A nanobody against a bacterial molybdopterin synthase catalytic subunit

The starting design is a nanobody that sits against the catalytic subunit of a bacterial molybdopterin synthase, using all three CDRs and part of its framework. Nothing here was measured: structures and effects on binding are all computed.

Target sequence: MICRIVETPIDVQALAAQVEEAGAGAVCTFAGLVRNHSRGQRVTHLEYHAYREMAEKKLRQVAEEIAERFGVTRLAVEHRVGVLRIGEVAVGIAAASPHRDAAFKACRYAIDRIKQIVPIWKKEFGEDGAVWVEECAVDAPSARESEPPPN

Starting nanobody: QVQLQESGGGLVQPGSSLRLSCAASGFTFSDYFMHWVRQAPGKGPEWVSSISDDGGFKNYATSVKGRFSISRDNPSKTLYLQMNSLRPEDSAVYYCAAQSFFIDSSGNYYKSYRGQGTQVTVSS

Backbone model:
């Protein structure tokens, strides 16, 4: 199990190799890439920021949830921080399972859950300057894991 | 000789407000993202809030959103957390933390610092 915030390029094939085992019938990978457009605006590059200790703790929580929900324990997740250029991998996920359905569910759950609870922020740089983007919000609770405060 | 010194904690009743401060020295404060993290007895640390180096972006844990407000004053090198509508579950030691991604003269581009914390107790 790999759950890391990294400052260097992500190699998704290396993550897949880390989760492979003789009994695995399927390996599912996901790569979230930096695109040249966001919300209808041209993006030249971006920065990801995270409080590493808490982000890695939340990544491990996602991995534990996946093991409990889908029985998938062969999981690797890396999220890159720092300056990223168009086409670079911001997040890489690999899950291995004897059953392809479980591997698919693990990857899908991982990326959705990361966006909900992992404290990572994005600053996009475009032709009109830089803006912070709330796409990496930490505010969507799982159904039973935490209760929102009364607001 | 990096220092982060939290203050403003105390014992208060539910529904009360507190303002925490964190005085920073020994580094270029305006180059760092700042965070509040809390830890209750017998529990792991919990991220509370973060603010960007220029103050242009703020984010909060779901459990505190709408009640807590983070701010910073770069000239005075001070980080703040305004805590309103306090609940017993907010009781914890609150730490400020600083984090940078800049490469320093030694070739390190990931630095973090954390203070000693200030106790907040919310009890009826």
């Amino acid at each position: 199990m790999i759950c890391r915030i990294v400052e260097t390029p992500i190699d998704v094939q290396a993550l897949a190799a880390q989760v492979e085992e003789a009994g695995a019938g399927a390996v599912c990978t996901f790569a979230g890439l930096v695109r040249n457009h966001s919300r209808g605006q041209r993006v030249t590059h971006l920065e990801y920021h995270a409080y590493r200790e808490m982000a890695e703790k939340k990544l491990r929580q996602v991995a534990e949830e996946i093991a409990e929900r889908f029985g998938v324990t062969r999981l690797a997740v890396e999220h890159r921080v720092g300056v990223l250029r168009i086409g670079e991998v911001a997040v890489g996920i690999a899950a291995a399972s004897p059953h392809r359905d479980a591997a698919f569910k693990a990857c899908r759950y991982a990326i959705d859950r990361i966006k909900q609870i992992v404290p990572i922020w994005k600053k996009e740089f475009g032709e009109d300057g830089a803006v912070w983007v709330e796409e990496c919000a930490v505010d969507a609770p799982s159904a039973r894991e935490s209760e929102p405060p009364p607001n | 000789q990096v220092q982060l010194q939290e203050s403003g904690g105390g014992l208060v009743q539910p529904g009360s407000s507190l303002r925490l401060s964190c005085a920073a020295s020994g580094f270029t404060f305006s180059d760092y993202f700042m965070h509040w993290v809390r830890q209750a007895p017998g529990k792991g640390p919990e991220w509370v809030s973060s603010i960007s180096d220029d103050g242009g972006f703020k984010n909060y844990a779901t459990s505190v959103k709408g009640r807590f407000s983070i701010s910073r004053d770069n000239p005075s090198k001070t980080l703040y957390l305004q805590m309103n509508s306090l609940r017993p579950e907010d009781s914890a030691v609150y730490y400020c933390a600083a984090q940078s991604f800049f490469i320093d003269s030694s070739g390190n581009y990931y630095k973090s610092y954390r203070g000693q914390g200030t106790q907040v107790t919310v009890s009826s």

Numbering runs sequentially along each chain, not by an antibody scheme. Binder F33, S50, S52 and F57 cover target W121 and W132, while binder H35, V37, A97 and Q99 surround target Y51. Framework P45 and W47 rest on target M54, and CDR3 also reaches target E7, H49, A50, R52 and V81. Each candidate is made from, and compared with, the parent sequence, meaning the best design so far.

1. What does F101Y do in CDR3? Prediction: It is inferior by the score. Binder F101 lies against target H49 and V81. Tyrosine adds only a hydroxyl, yet the candidate has no reliable modelled placement, so contacts cannot explain the loss.

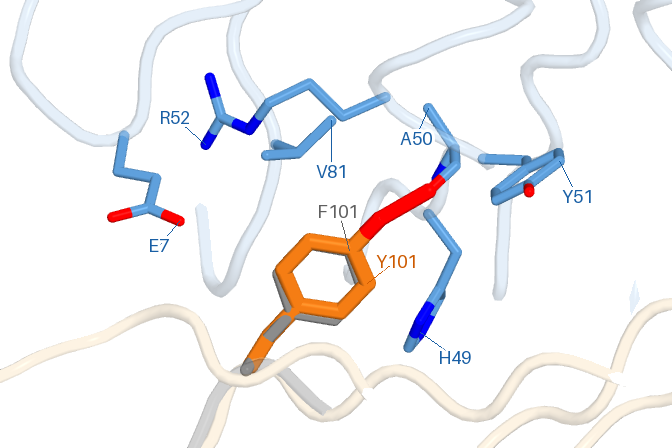
F101Y near target H49, A50 and V81, with the old side chain gray, the new one orange and target residues blue. Throughout, dashed lines are the polar contacts of just the one model drawn; some don't hold up in repeat predictions, and the text doesn't count them.

2. How does S52G+F57Y in CDR2 fare? Prediction: The pair is expected to be damaging. Binder S52 meets target W132, and binder F57 meets target W121, W132 and E134. The new arrangement is uncertain. Glycine may loosen the loop, but neither replacement is tested alone.

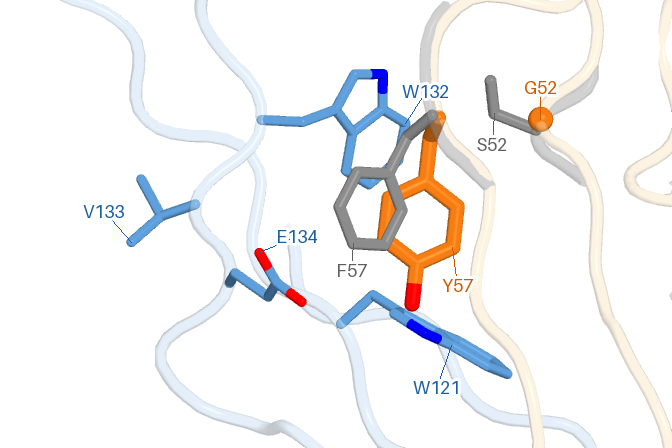
S52G+F57Y laid onto the earlier pose, near target W121, W132 and E134.

3. What follows from Y109H in CDR3? Prediction: This candidate is inferior by the score. Binder Y109 leans on target E7 and hydrogen-bonds to it. The shorter histidine may not reproduce that contact in this parent sequence, though no dependable pose confirms it.

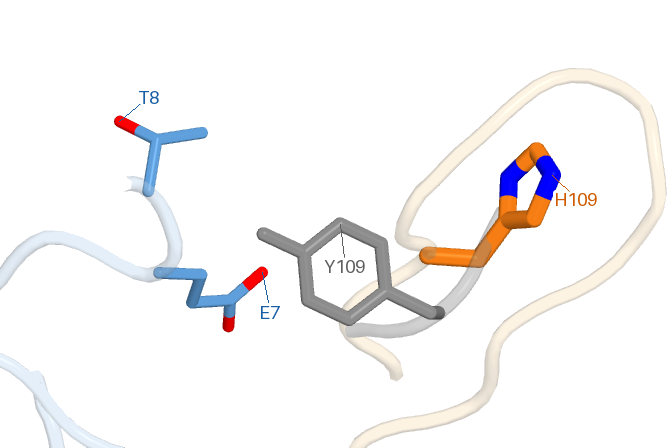
Y109H laid onto the earlier pose, beside target E7 and T8.

4. What about S52G+G56S+F101P, spanning CDR2 and CDR3? Prediction: The combination is predicted to be damaging. It removes the binder side chains at 52 and 101 that meet target W132, H49 and V81, and enlarges binder G56, which grazes target W132. Each replacement could alter loop shape, and the new contacts are unresolved.

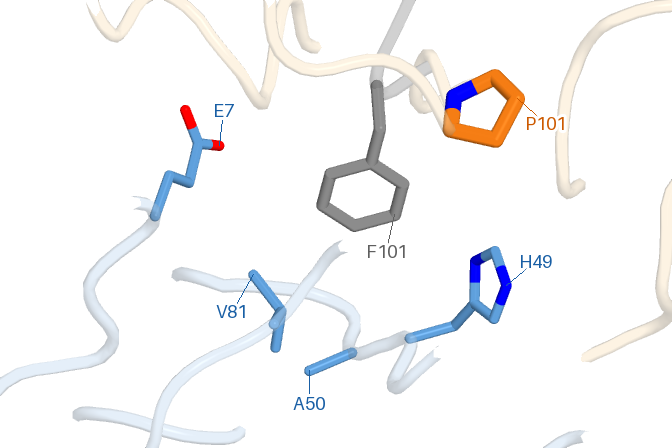
F101P laid onto the earlier pose, near target H49 and V81.

5. How does F57Y+Q99D+N108S compare? Prediction: It is superior by the score and becomes the parent sequence. In CDR2, Y57 keeps the phenylalanine's partners. In CDR3, D99 stays against target Y51 but trades glutamine's hydrogen bond to the target A50 backbone for one to target H49, a plausible partner for a carboxylate. Binder 108, previously without a steady partner, now brushes target E7. The nanobody also shifts, so its F101 packs against E7 in place of its Y109. No single replacement can take the credit.

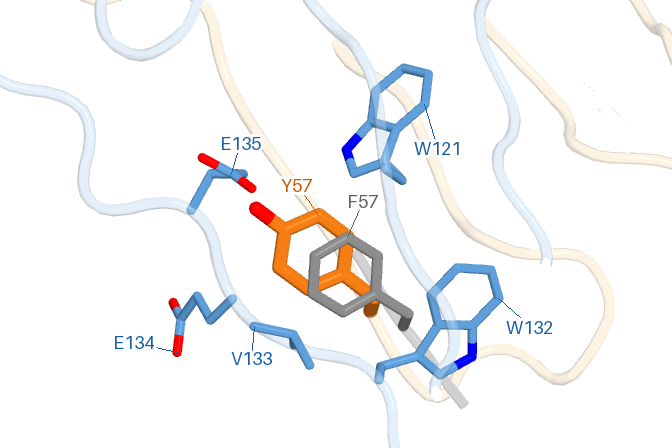
F57Y beside target W121, W132 and E134.

6. What is the effect of F101E? Prediction: It is predicted to be severely damaging. Binder F101 now lies against target E7, H49 and V81. Glutamate yields no trustworthy pose, perhaps because it removes the ring and brings negative charge near E7.

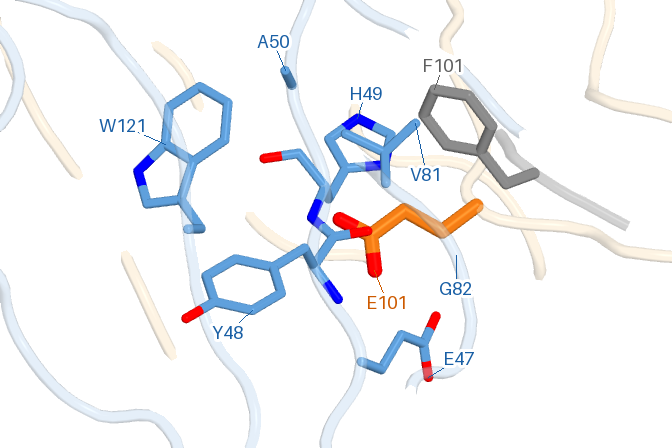
F101E laid onto the earlier pose, near target E47, H49 and V81.

7. What happens with S100I in CDR3? Prediction: By the score, it is far inferior. Binder S100 only grazes target H49, which does not explain so large a loss. A branched side chain might disturb the loop, but its placement is uncertain.

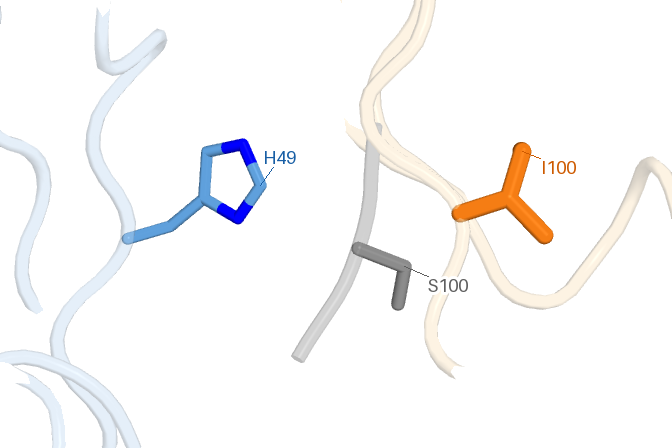
S100I laid onto the earlier pose, beside target H49.

8. How does F33Y+F101L fare? Prediction: The pair is expected to be very damaging. In CDR1, F33 nestles against target H49, W121 and W132, while binder F101 covers target E7, H49 and V81. No reliable complex emerges. The added hydroxyl may crowd the first site, or leucine may cover the second poorly.

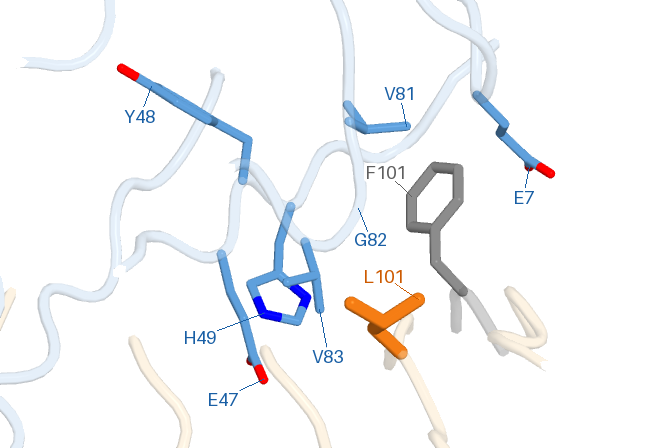
F101L near target E7, H49 and V81.

9. What does F101Y do in the present parent sequence? Prediction: It is predicted to be advantageous and is carried forward. Binder Y101 keeps the packing against target E7, H49 and V81 and adds a hydrogen bond to the target A50 backbone. Binder S108 gains a hydrogen bond to target E7, while binder A97 eases off target Y51. The contrast with candidate 1 suggests that the changes in candidate 5 put a partner within the hydroxyl's reach.

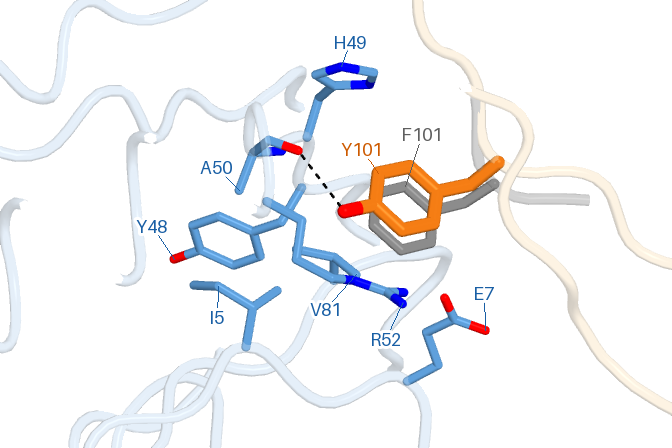
F101Y among target E7, H49, A50 and V81.

10. What comes of Y57A+Y109T? Prediction: The pair is superior by the score and enters the parent sequence. Binder A57 keeps contact with target W132 but gives up target W121 and E134. Binder 109 only brushes target E7, before and after. Elsewhere, binder D53 gains a hydrogen bond to W132, binder S108 settles against E7, and binder H35 leaves W121. Smaller side chains may let the loops seat better, though their contributions cannot be separated.

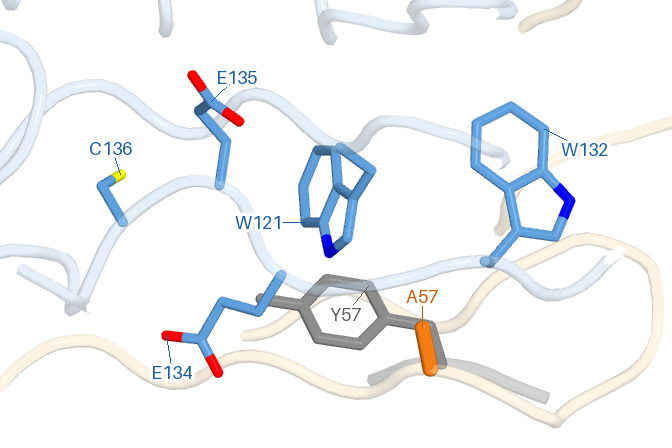
Y57A near target W121, W132 and E134.

11. How does F33L+T109N compare? Prediction: It is far inferior by the score. Binder F33 contacts target H49, W121 and W132, whereas binder T109 hardly reaches target E7. Losing the ring among those aromatic partners seems the likelier cause, but the replacements come together and the new pose is unresolved.

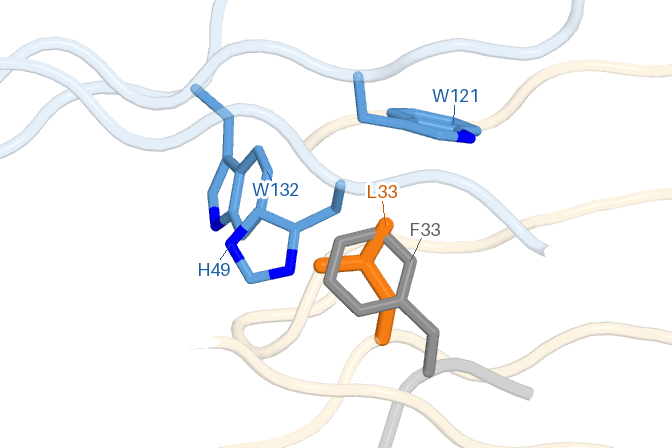
F33L beside target H49, W121 and W132.

12. What does D31K+S108K do? Prediction: It is predicted to be tolerated, with no clear change, and the parent sequence stays. Position 31 in CDR1 has no lasting target contact in either form. Binder K108 loses serine's hydrogen bond and packing with target E7, and the contacts do not explain why this costs so little.

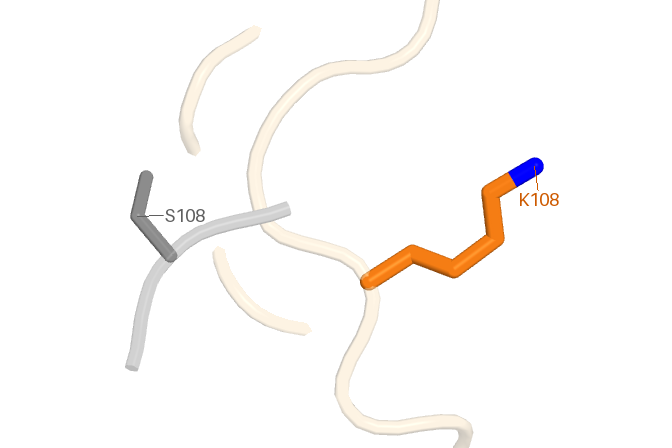
S108K with the old binder laid onto the new pose and no target residue near enough to draw.

13. What is the effect of T109H? Prediction: It is about level by the score and is not kept. Both side chains merely skim target E7. Unlike in candidate 3, histidine displaces no hydrogen bond here, which may explain the tolerance.

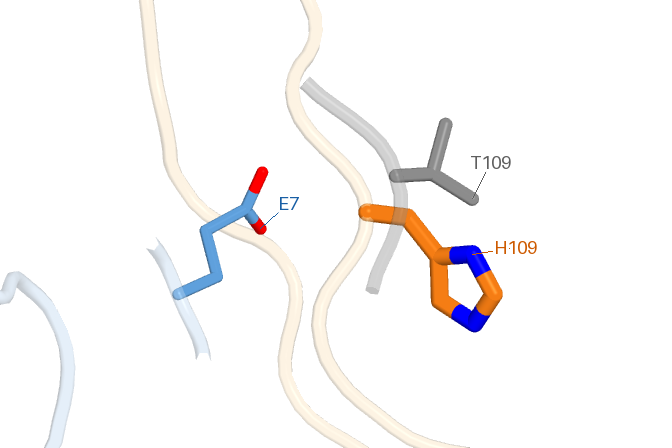
T109H beside target E7.

14. How does A97F+Y110F in CDR3 fare? Prediction: The pair is predicted to be strongly damaging. Binder Y110 rests on target R52 and hydrogen-bonds to its backbone, while F110, lacking the hydroxyl, only grazes target R52 and E7. Binder F97 presses on target Y51, which alanine scarcely reaches. Binder W47 also gains packing on Y51 as binder D99 loses it, and binder H35 regains target W121. Either the missing bond or the rearrangement could be responsible.

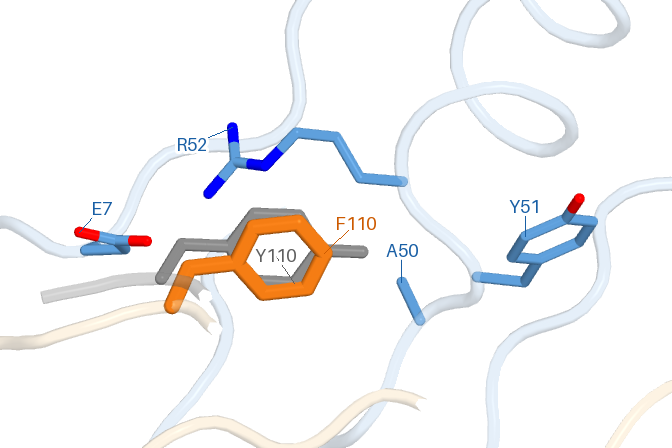
Y110F near target E7, Y51 and R52.

15. What follows from S100Q+S108K? Prediction: This candidate is superior by the score and becomes the parent sequence. Binder Q100, like serine, only brushes target H49. Binder K108 still packs against target E7, with the hydrogen bond now going to its backbone. Lysine may suit this acidic spot, but it makes no steady contact in candidate 12, so any benefit seems to depend on the accompanying replacement.

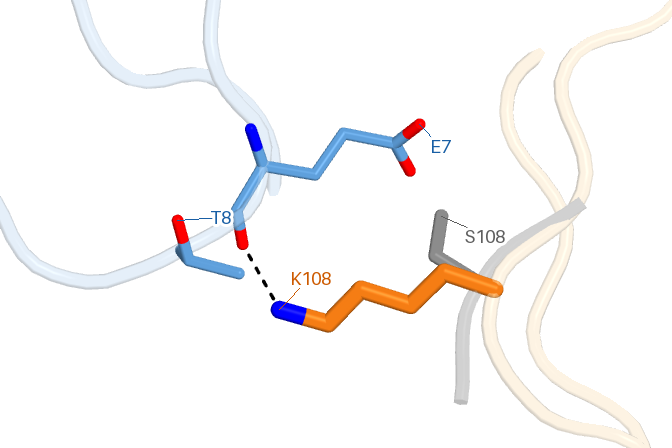
S108K beside target E7 and T8.

16. What about H35W+Y101I+K108Y? Prediction: The combination is expected to be severely damaging. H35 in CDR1 sits against target Y51, and binder Y101 and K108 hydrogen-bond to the backbones of target A50 and E7, respectively. The candidate cannot be placed reliably. Crowding by tryptophan or loss of those bonds could each contribute.

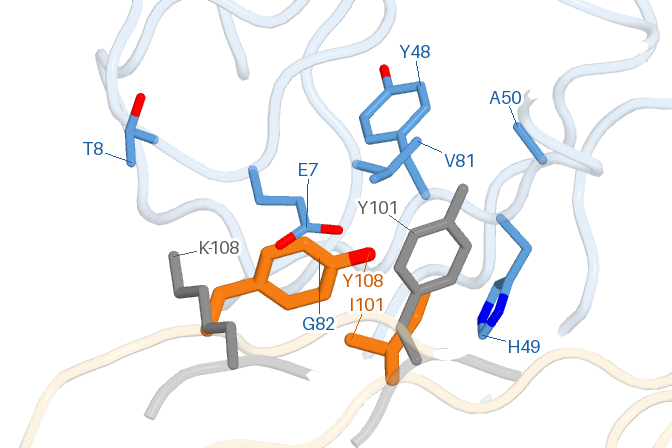
Y101I+K108Y near target E7, H49, A50 and V81.

The best design overall is candidate 15, far superior to the start by the score and with a confidently predicted interface. It carries F57A+Q99D+S100Q+F101Y+N108K+Y109T.

Final nanobody: QVQLQESGGGLVQPGSSLRLSCAASGFTFSDYFMHWVRQAPGKGPEWVSSISDDGGAKNYATSVKGRFSISRDNPSKTLYLQMNSLRPEDSAVYYCAADQYFIDSSGKTYKSYRGQGTQVTVSS

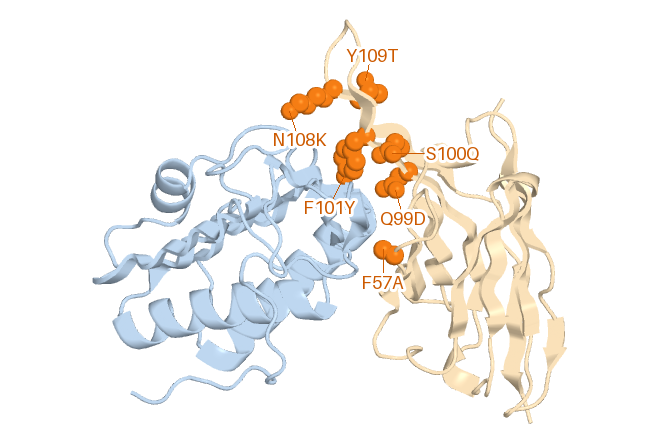
The final complex, with the target pale blue, the binder pale orange and side chains that differ from the start as orange spheres.

The predictions favor a binder that covers this target's aromatic residues and hydrogen-bonds to its exposed backbone. On the binder, that means phenylalanine at 33 against target H49, W121 and W132, and tyrosines at 101 and 110, which pack while bonding to the backbones of target A50 and R52. Binder H35, V37, P45 and W47 together cover target Y51, M54 and P119. Aspartates at binder 53 and 99 supply hydrogen bonds to target W132 and H49, and serine or lysine at binder 108 can engage target E7. In the later pose, binder 57 and 109 can be small.

The predictions disfavor glutamate at binder 101 and isoleucine at binder 100. Combinations that remove the ring at 101, replace F33, put glycine at 52, add bulk at 35 or 97, or strip the hydroxyl from 110 also fare poorly, though individual blame is uncertain. Context matters too: the same tyrosine at binder 101 is predicted to be damaging in one parent sequence and advantageous in another.